# Side-chain swaps in a minibinder against a 4Fe-4S domain-containing protein

The target is a 4Fe-4S domain-containing protein.

Target sequence: MEKEGVEIVAKLMAVAGRTAPKAHGKDFIVIKILDENEKERLVEGMRETSEKIGFKFLLRDANNVVDSDKVILVGVKGKETANLDCKACGFTCEENKNTLVEGYGFKGPLCAIRLVDLGITIGSMVKVANDLCVDNRVMFSIGVGAINAGLIDTEIAFGIPLSAKGKNIYFDRKHHK

Starting binder: HDIFDDLYSRRDLRRVVRALQIFIRQMQRDDDDDDEPLPPHFRRIIRIFQKIVKQIKKYLKNH

Predicted complex (target, then binder):
Amino acid sequence: MEKEGVEIVAKLMAVAGRTAPKAHGKDFIVIKILDENEKERLVEGMRETSEKIGFKFLLRDANNVVDSDKVILVGVKGKETANLDCKACGFTCEENKNTLVEGYGFKGPLCAIRLVDLGITIGSMVKVANDLCVDNRVMFSIGVGAINAGLIDTEIAFGIPLSAKGKNIYFDRKHHK
Amino acid sequence: HDIFDDLYSRRDLRRVVRALQIFIRQMQRDDDDDDEPLPPHFRRIIRIFQKIVKQIKKYLKNH
Repeated sequence: MEKEGVEIVAKLMAVAGRTAPKAHGKDFIVIKILDENEKERLVEGMRETSEKIGFKFLLRDANNVVDSDKVILVGVKGKETANLDCKACGFTCEENKNTLVEGYGFKGPLCAIRLVDLGITIGSMVKVANDLCVDNRVMFSIGVGAINAGLIDTEIAFGIPLSAKGKNIYFDRKHHK
Repeated sequence: HDIFDDLYSRRDLRRVVRALQIFIRQMQRDDDDDDEPLPPHFRRIIRIFQKIVKQIKKYLKNH
């Protein structure tokens, strides 16, 4: 019963993410609610990424994914510049388009205006989860694992695991396992 | 200020501020665990968002 409730909240979060204000009304946000098979692929991707780059928090966060009821991915097409040549990303828009810098599970440079849209989208989604009392935590590690696993086609992403347990599992994880 | 002046409609700006503040708090909650901290480039992203919130709040106060 609670698991179905978490799934309903995940769908409402997707609505809030889609309606969140985007710069000039141009929407480059990608939102994906994972099924159980995709969640398993995500866990595997996070663990493989941890082995590759050595960040232990990827393993900790993968354990939270295993224990969650649902996971939402949210990313942005960050190479789709706003074409303002504002240099907030450190480049003109033409330089941005012609430059590739590999990061930890993202590709840069990324348009700063698209990153603002991503933050507004995530905040709008989290407000829904919080108002409906669903435990959640925004995790960059999930986005890194998801991109590396091919689960989302964006240059940068975050994941938001959701649960309805007797405790908030995303803040009770020091020295897990 | 001018870079973000026309990106969002005035009626959306309070929603924009609220949403960005929620996101910033989430990112700071990750940093507040005694596990490994976020990579340095993520701190730059958070600082950018904090500056944008400040700019929009200033605009809303003056208009």

All structures and outcomes here are computed estimates of the interface and its quality, untested by experiment.

## L7E and D35H

This mutant ranks far lower than the starting binder, which remains the template for further swaps. Binder L7, in helix 1, rests against target A23, H24 and I113, with a backbone hydrogen bond to H24. Glutamate holds none of these, probably because its charge suits the largely nonpolar patch poorly. In the binder's loop, H35 trades a salt bridge to target R60 for contact with K174, and the whole binder shifts.

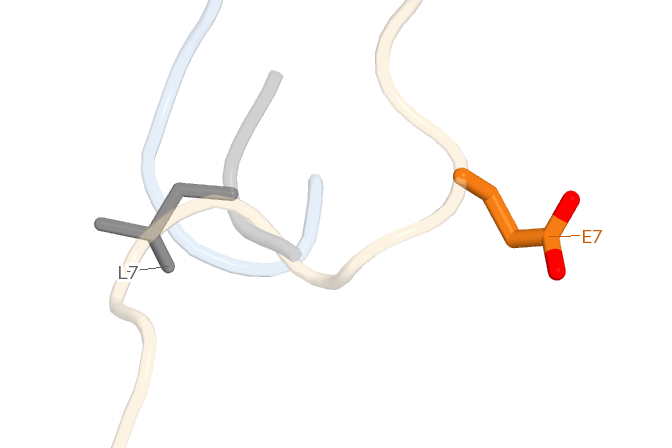
L7E with the old binder overlaid on the new pose, old side chain gray and new orange; target residues, blue elsewhere, are too distant to draw. In every panel, a dashed line is a polar contact in that particular model; only those that persist from model to model count as bonds in the text.

## F4M and A19Q

The predicted effect is strongly negative. Methionine loses the contact that binder F4 makes with target I113, while Q19, in helix 2, keeps target I120 and G123 and adds S124. Losing the aromatic ring is a plausible cause, although the swaps cannot be separated.

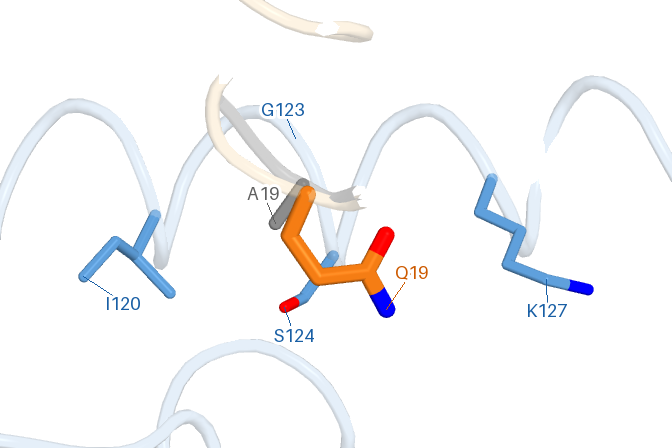
A19Q beside target I120, G123, S124 and K127.

## S9G and D30V

The modelled interaction gets stronger, and this mutant becomes the template. Neither serine nor glycine at loop position 9 steadily touches the target, and V30 gives up a helix 2 salt bridge to target R137. Binder D6 gains a hydrogen bond to target H24, but the swapped residues' own contacts do not explain the improvement.

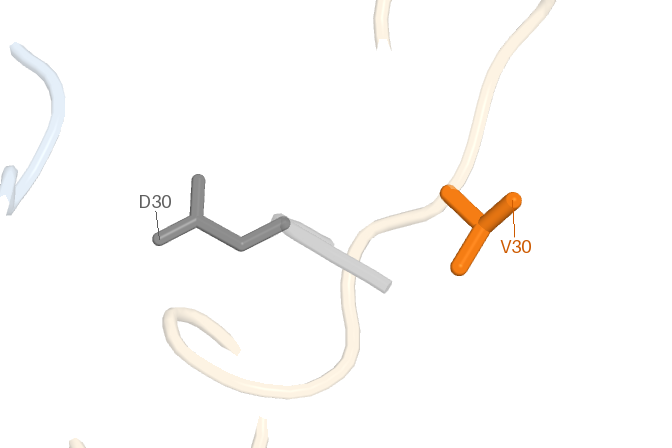
D30V with the old binder overlaid on the new pose and no target residue near enough to draw.

## Y8L and F23G

The mutant ranks far lower and cannot be placed reliably on the target. In the template, Y8 nestles among target P21, K22, A23, V116 and I120 and hydrogen-bonds to D117, while binder F23 covers target G119, I122 and F158. Removing both rings probably strips away central packing, and glycine may also loosen helix 2.

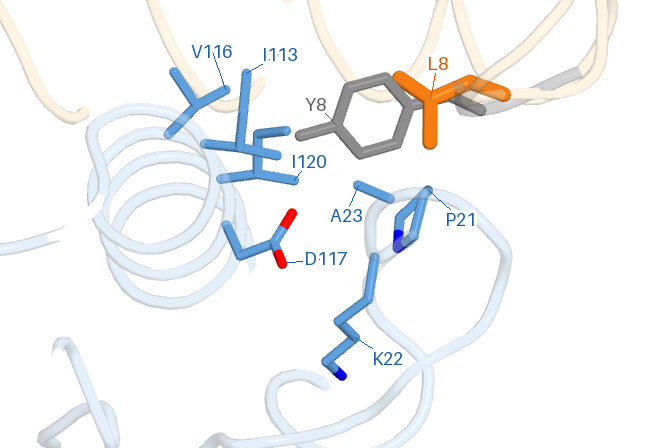
Y8L with target P21, K22, A23, V116, D117 and I120.

## F23I and D32E

Here the predicted effect is negative. Binder I23 still meets target G119 and I122 but touches V138 in place of F158, and E32 loses a backbone hydrogen bond to target K174. A short, branched side chain may fit the surface over target G119 less well than a flat ring.

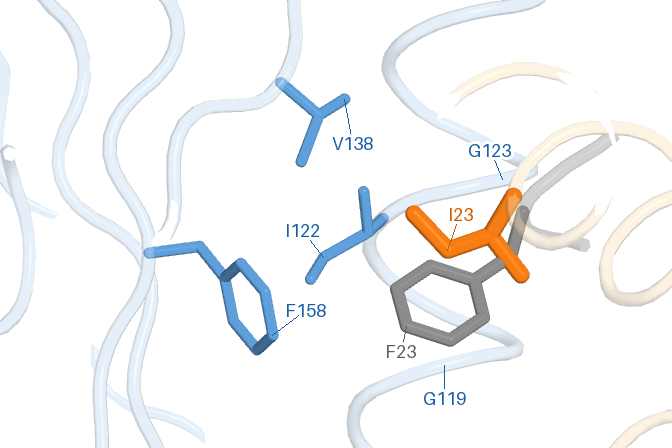
F23I near target G119, I122, V138 and F158.

## H41F and F49L

The ranking is essentially unchanged, so the template stays. In helix 3, F41 extends its contact from target F106 to Y104 and F140, whereas L49 keeps target V116 and loses L115. The gain and loss may cancel, or both may matter little.

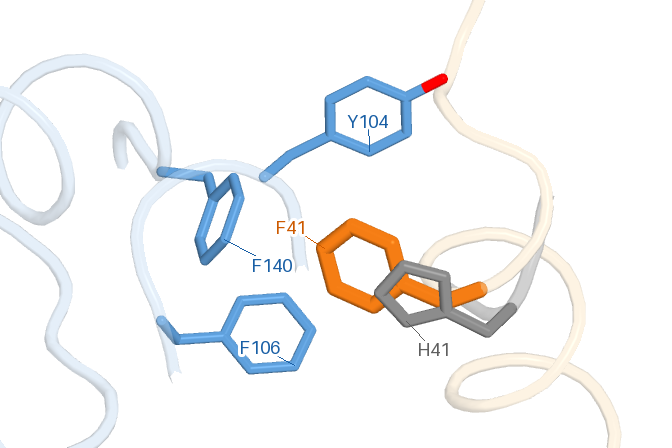
H41F among target Y104, F106 and F140.

## I22H and F49N

This mutant ranks higher and takes over as the template. Binder H22 stays against target G123 and K127 but leaves V126. Binder N49 replaces nonpolar contact with target L115 and V116 by a hydrogen bond to the L115 backbone. Elsewhere, binder D33 gains a salt bridge to target R137, and binder R18 no longer sits near the like charge of target K127. Better polar pairing may explain the gain, though neither swap can be credited alone.

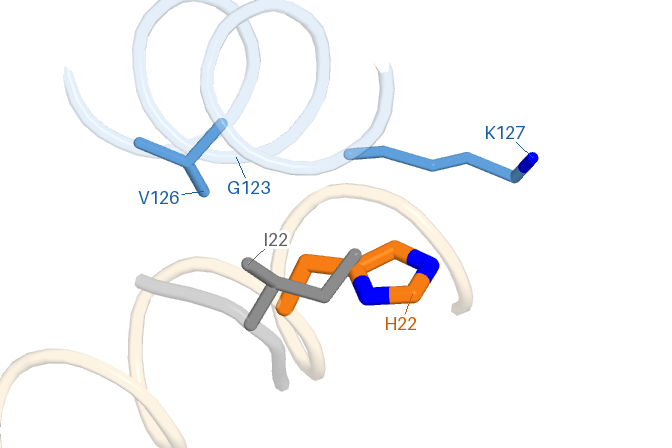
I22H beside target G123, V126 and K127.

## A19H and Q26A

The predicted effect is neutral, and neither swap is kept. Binder H19 adds target S124 to its contact with I120. Binder A26 loses glutamine's hydrogen bond to target N136 and only grazes V126 and V138. Position 19 appears to have room for a larger residue.

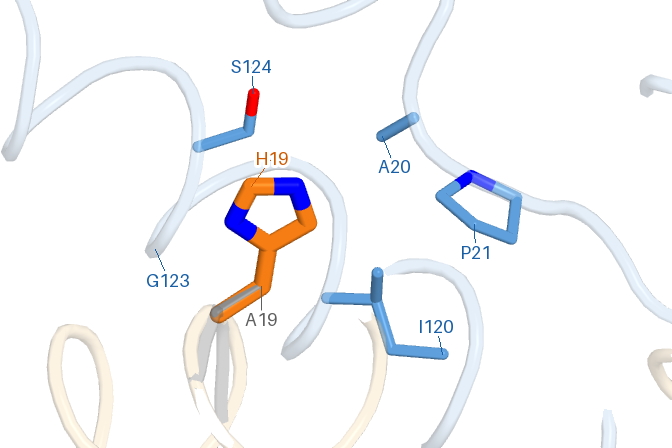
A19H near target I120, G123 and S124.

## A19H and F42V

The mutant ranks about level with the template, which is retained. Binder H19 again reaches target S124. Binder F42 spans target F140, V144, I156 and F158, whereas valine reaches only F140. The contacts do not show why so much packing can be lost at no apparent cost.

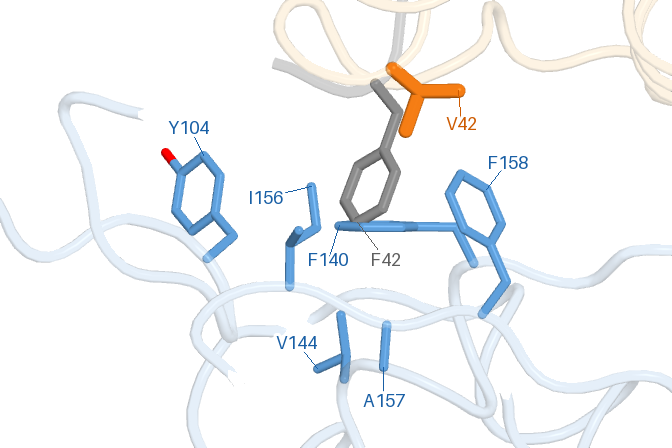
F42V with target F140, V144, I156 and F158.

## Y8E and F23P

The modelled interaction gets much weaker, and no dependable binding arrangement emerges. Glutamate would bring a negative charge toward target D117, the hydrogen-bond partner of binder Y8. Proline removes the ring lying over target G119 and I122 and probably distorts helix 2.

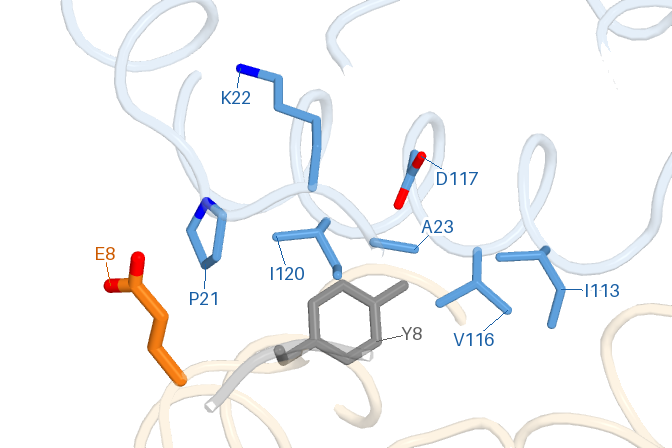
Y8E with target P21, K22, A23, V116, D117 and I120.

## Q26A and H41L

These swaps leave the ranking about where it is and are not carried forward. Binder A26 again gives up the bond to target N136, while L41 keeps target F106 and exchanges Y104 for I156. Since both Q26A mutants are neutral, that hydrogen bond seems dispensable.

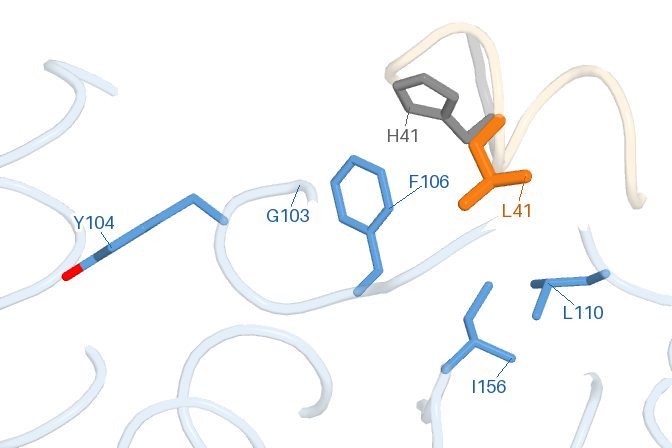
H41L near target Y104, F106 and I156.

## L20D and N49H

The pair has a large negative predicted effect. Binder L20 lies against target G119 and I120, and aspartate retains only I120. Binder H49 preserves the bond to the target L115 backbone and adds contact with V116 and G119. The likelier cost is therefore the charge at position 20, which must shed water to meet a nonpolar surface.

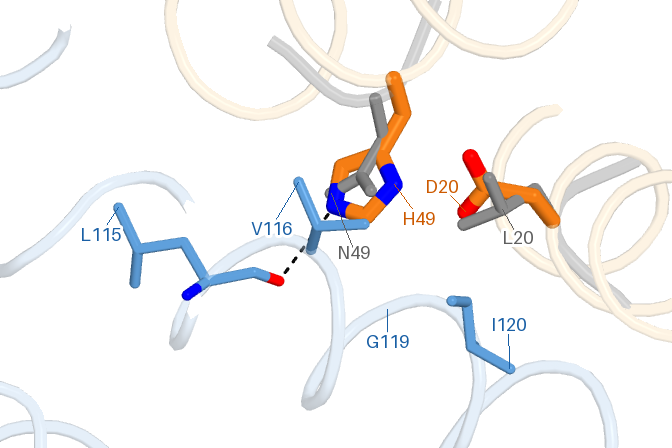
N49H and L20D beside target L115, V116, G119 and I120.

## H41I and I48L

The modelled interaction holds steady, and the template is unchanged. Binder I41 keeps target F106 and trades Y104 for F140, while L48 reaches beyond target A112 to L115 and V116. Losses nearby, including the bond from binder R44 to the target A88 backbone, may offset the added packing.

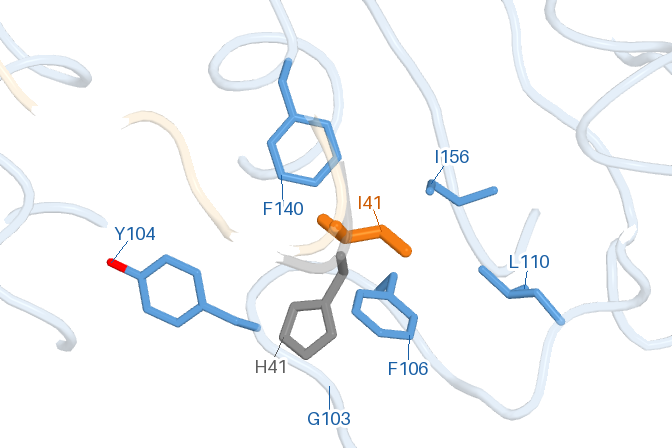
H41I near target Y104, F106 and F140.

## R29E and D35A

This mutant ranks much lower. Binder E29 still touches target F171 and gains a backbone hydrogen bond to R137, and A35 loses only a glancing contact with target H176. However, binder D33 loses both its salt bridge to target R137 and its contact with F171, so the damage may be indirect.

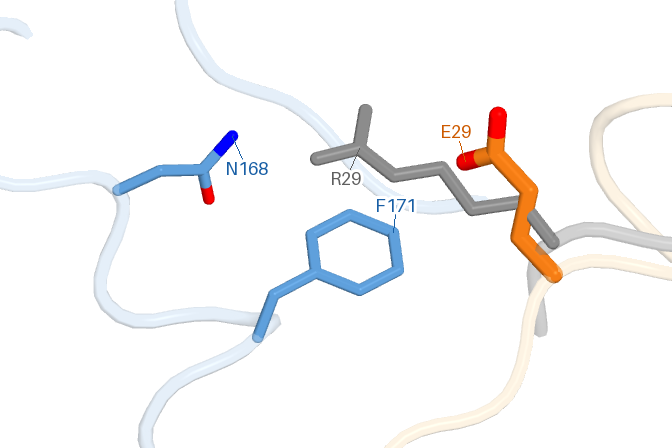
R29E beside target N168 and F171.

## Y8L and R15Y

The predicted effect is sharply negative. Binder L8 keeps only target P21 and K22, losing A23, V116, I120 and the bond to D117. Binder Y15 exchanges arginine's hydrogen bonding with target T19 for a bond to S124. Every mutant lacking Y8 fares badly, which suggests an anchoring role, although each carries another swap.

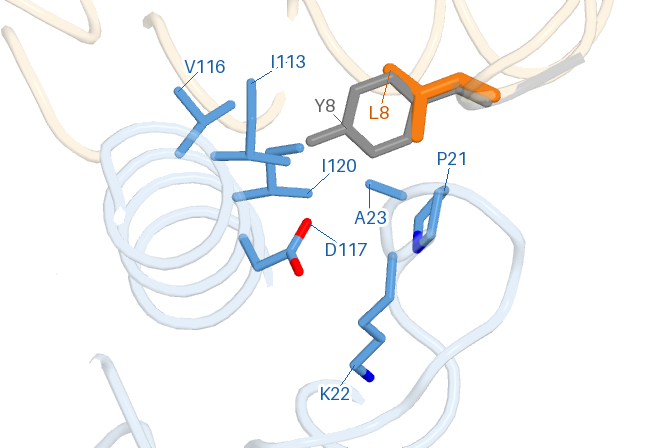
Y8L near target P21, K22, A23, V116, D117 and I120.

## L7W and D34S

With these swaps the modelled interaction gets far weaker. Binder W7 keeps leucine's contacts and adds target L84, but neighbouring binder Y8 loses its bond to target D117. In the loop, S34 reduces a salt bridge with target R137 to a hydrogen bond. The bulky indole may disturb Y8, and the lost charge may also contribute.

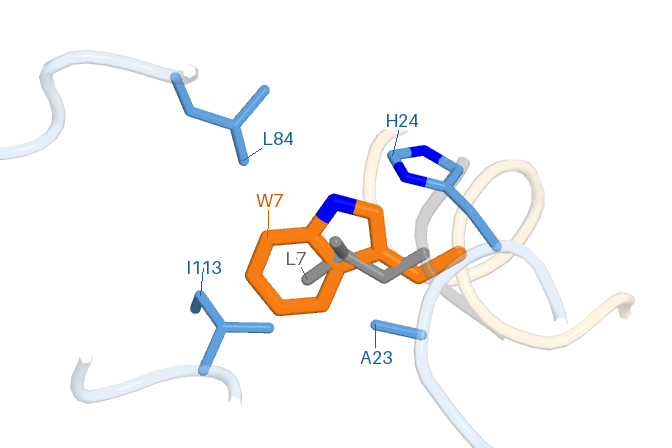
L7W among target A23, H24, L84 and I113.

## L20F and F23Y

The mutant ranks far lower than the template. Binder F20 adds target V116, and Y23 keeps target G119 and I122, so their own contacts offer no explanation. Extra bulk against the target helix may shift the binder, consistent with binder R44 losing its bond to target A88.

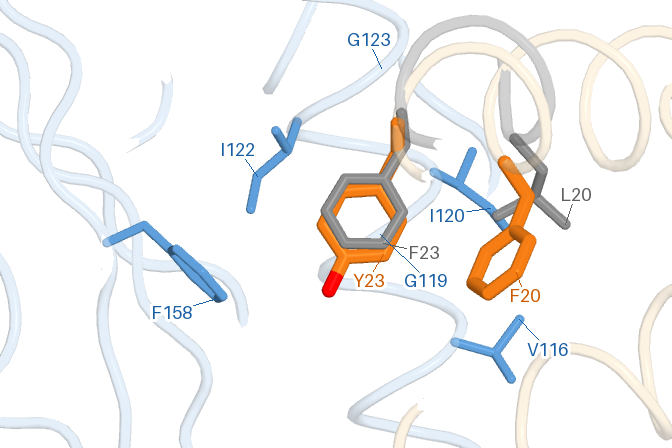
F23Y and L20F with target V116, G119, I120 and I122.

## A19T and L38E

The predicted effect is heavily negative. Binder T19 adds target G123 and S124, but binder R15 loses its hydrogen bonding to target T19. In the loop, E38 abandons leucine's contact with target F140. Because histidine is tolerated at binder position 19, size alone is an unlikely cause. Threonine's branching within a helix, or a charge beside target F140, may be responsible.

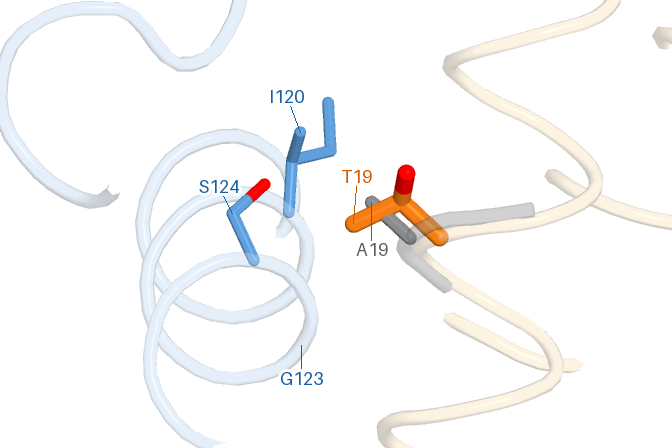
A19T beside target I120, G123 and S124.

## S9G, I22H, D30V and F49N together

The best design carries these four swaps, ranks far higher than the start and has a confidently predicted interface.

Final binder: HDIFDDLYGRRDLRRVVRALQHFIRQMQRVDDDDDEPLPPHFRRIIRINQKIVKQIKKYLKNH

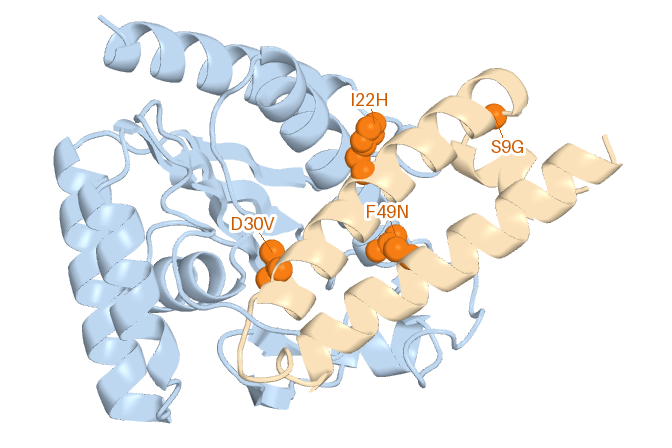
The final complex, with the target pale blue, the binder pale orange and side chains that differ from the start as orange spheres.

The predictions favor a binder that lays closely fitting nonpolar side chains along the target helix from A112 to G123. Since swaps come in pairs, the roles of single positions are inferred. In binder helix 1, the preference is for leucine at 7 and tyrosine at 8, whose ring packs while its hydroxyl can reach target D117. In helix 2, it is for leucine at 20 and phenylalanine at 23 over target G119, with arginine at 15 bonding to target T19.

Around this core, the predictions favor acidic binder residues at 33 and 34 near target R137, a nonpolar residue at 38 against target F140, and histidine at 22 together with asparagine at 49. Binder position 41 accepts varied nonpolar side chains, and 26 and 42 tolerate smaller ones in the pairs tried. The changes to avoid are negative charge at binder positions 7, 8, 20 or 38, glycine or proline at 23, and extra bulk at 7, 20 or 23, even where it adds contacts.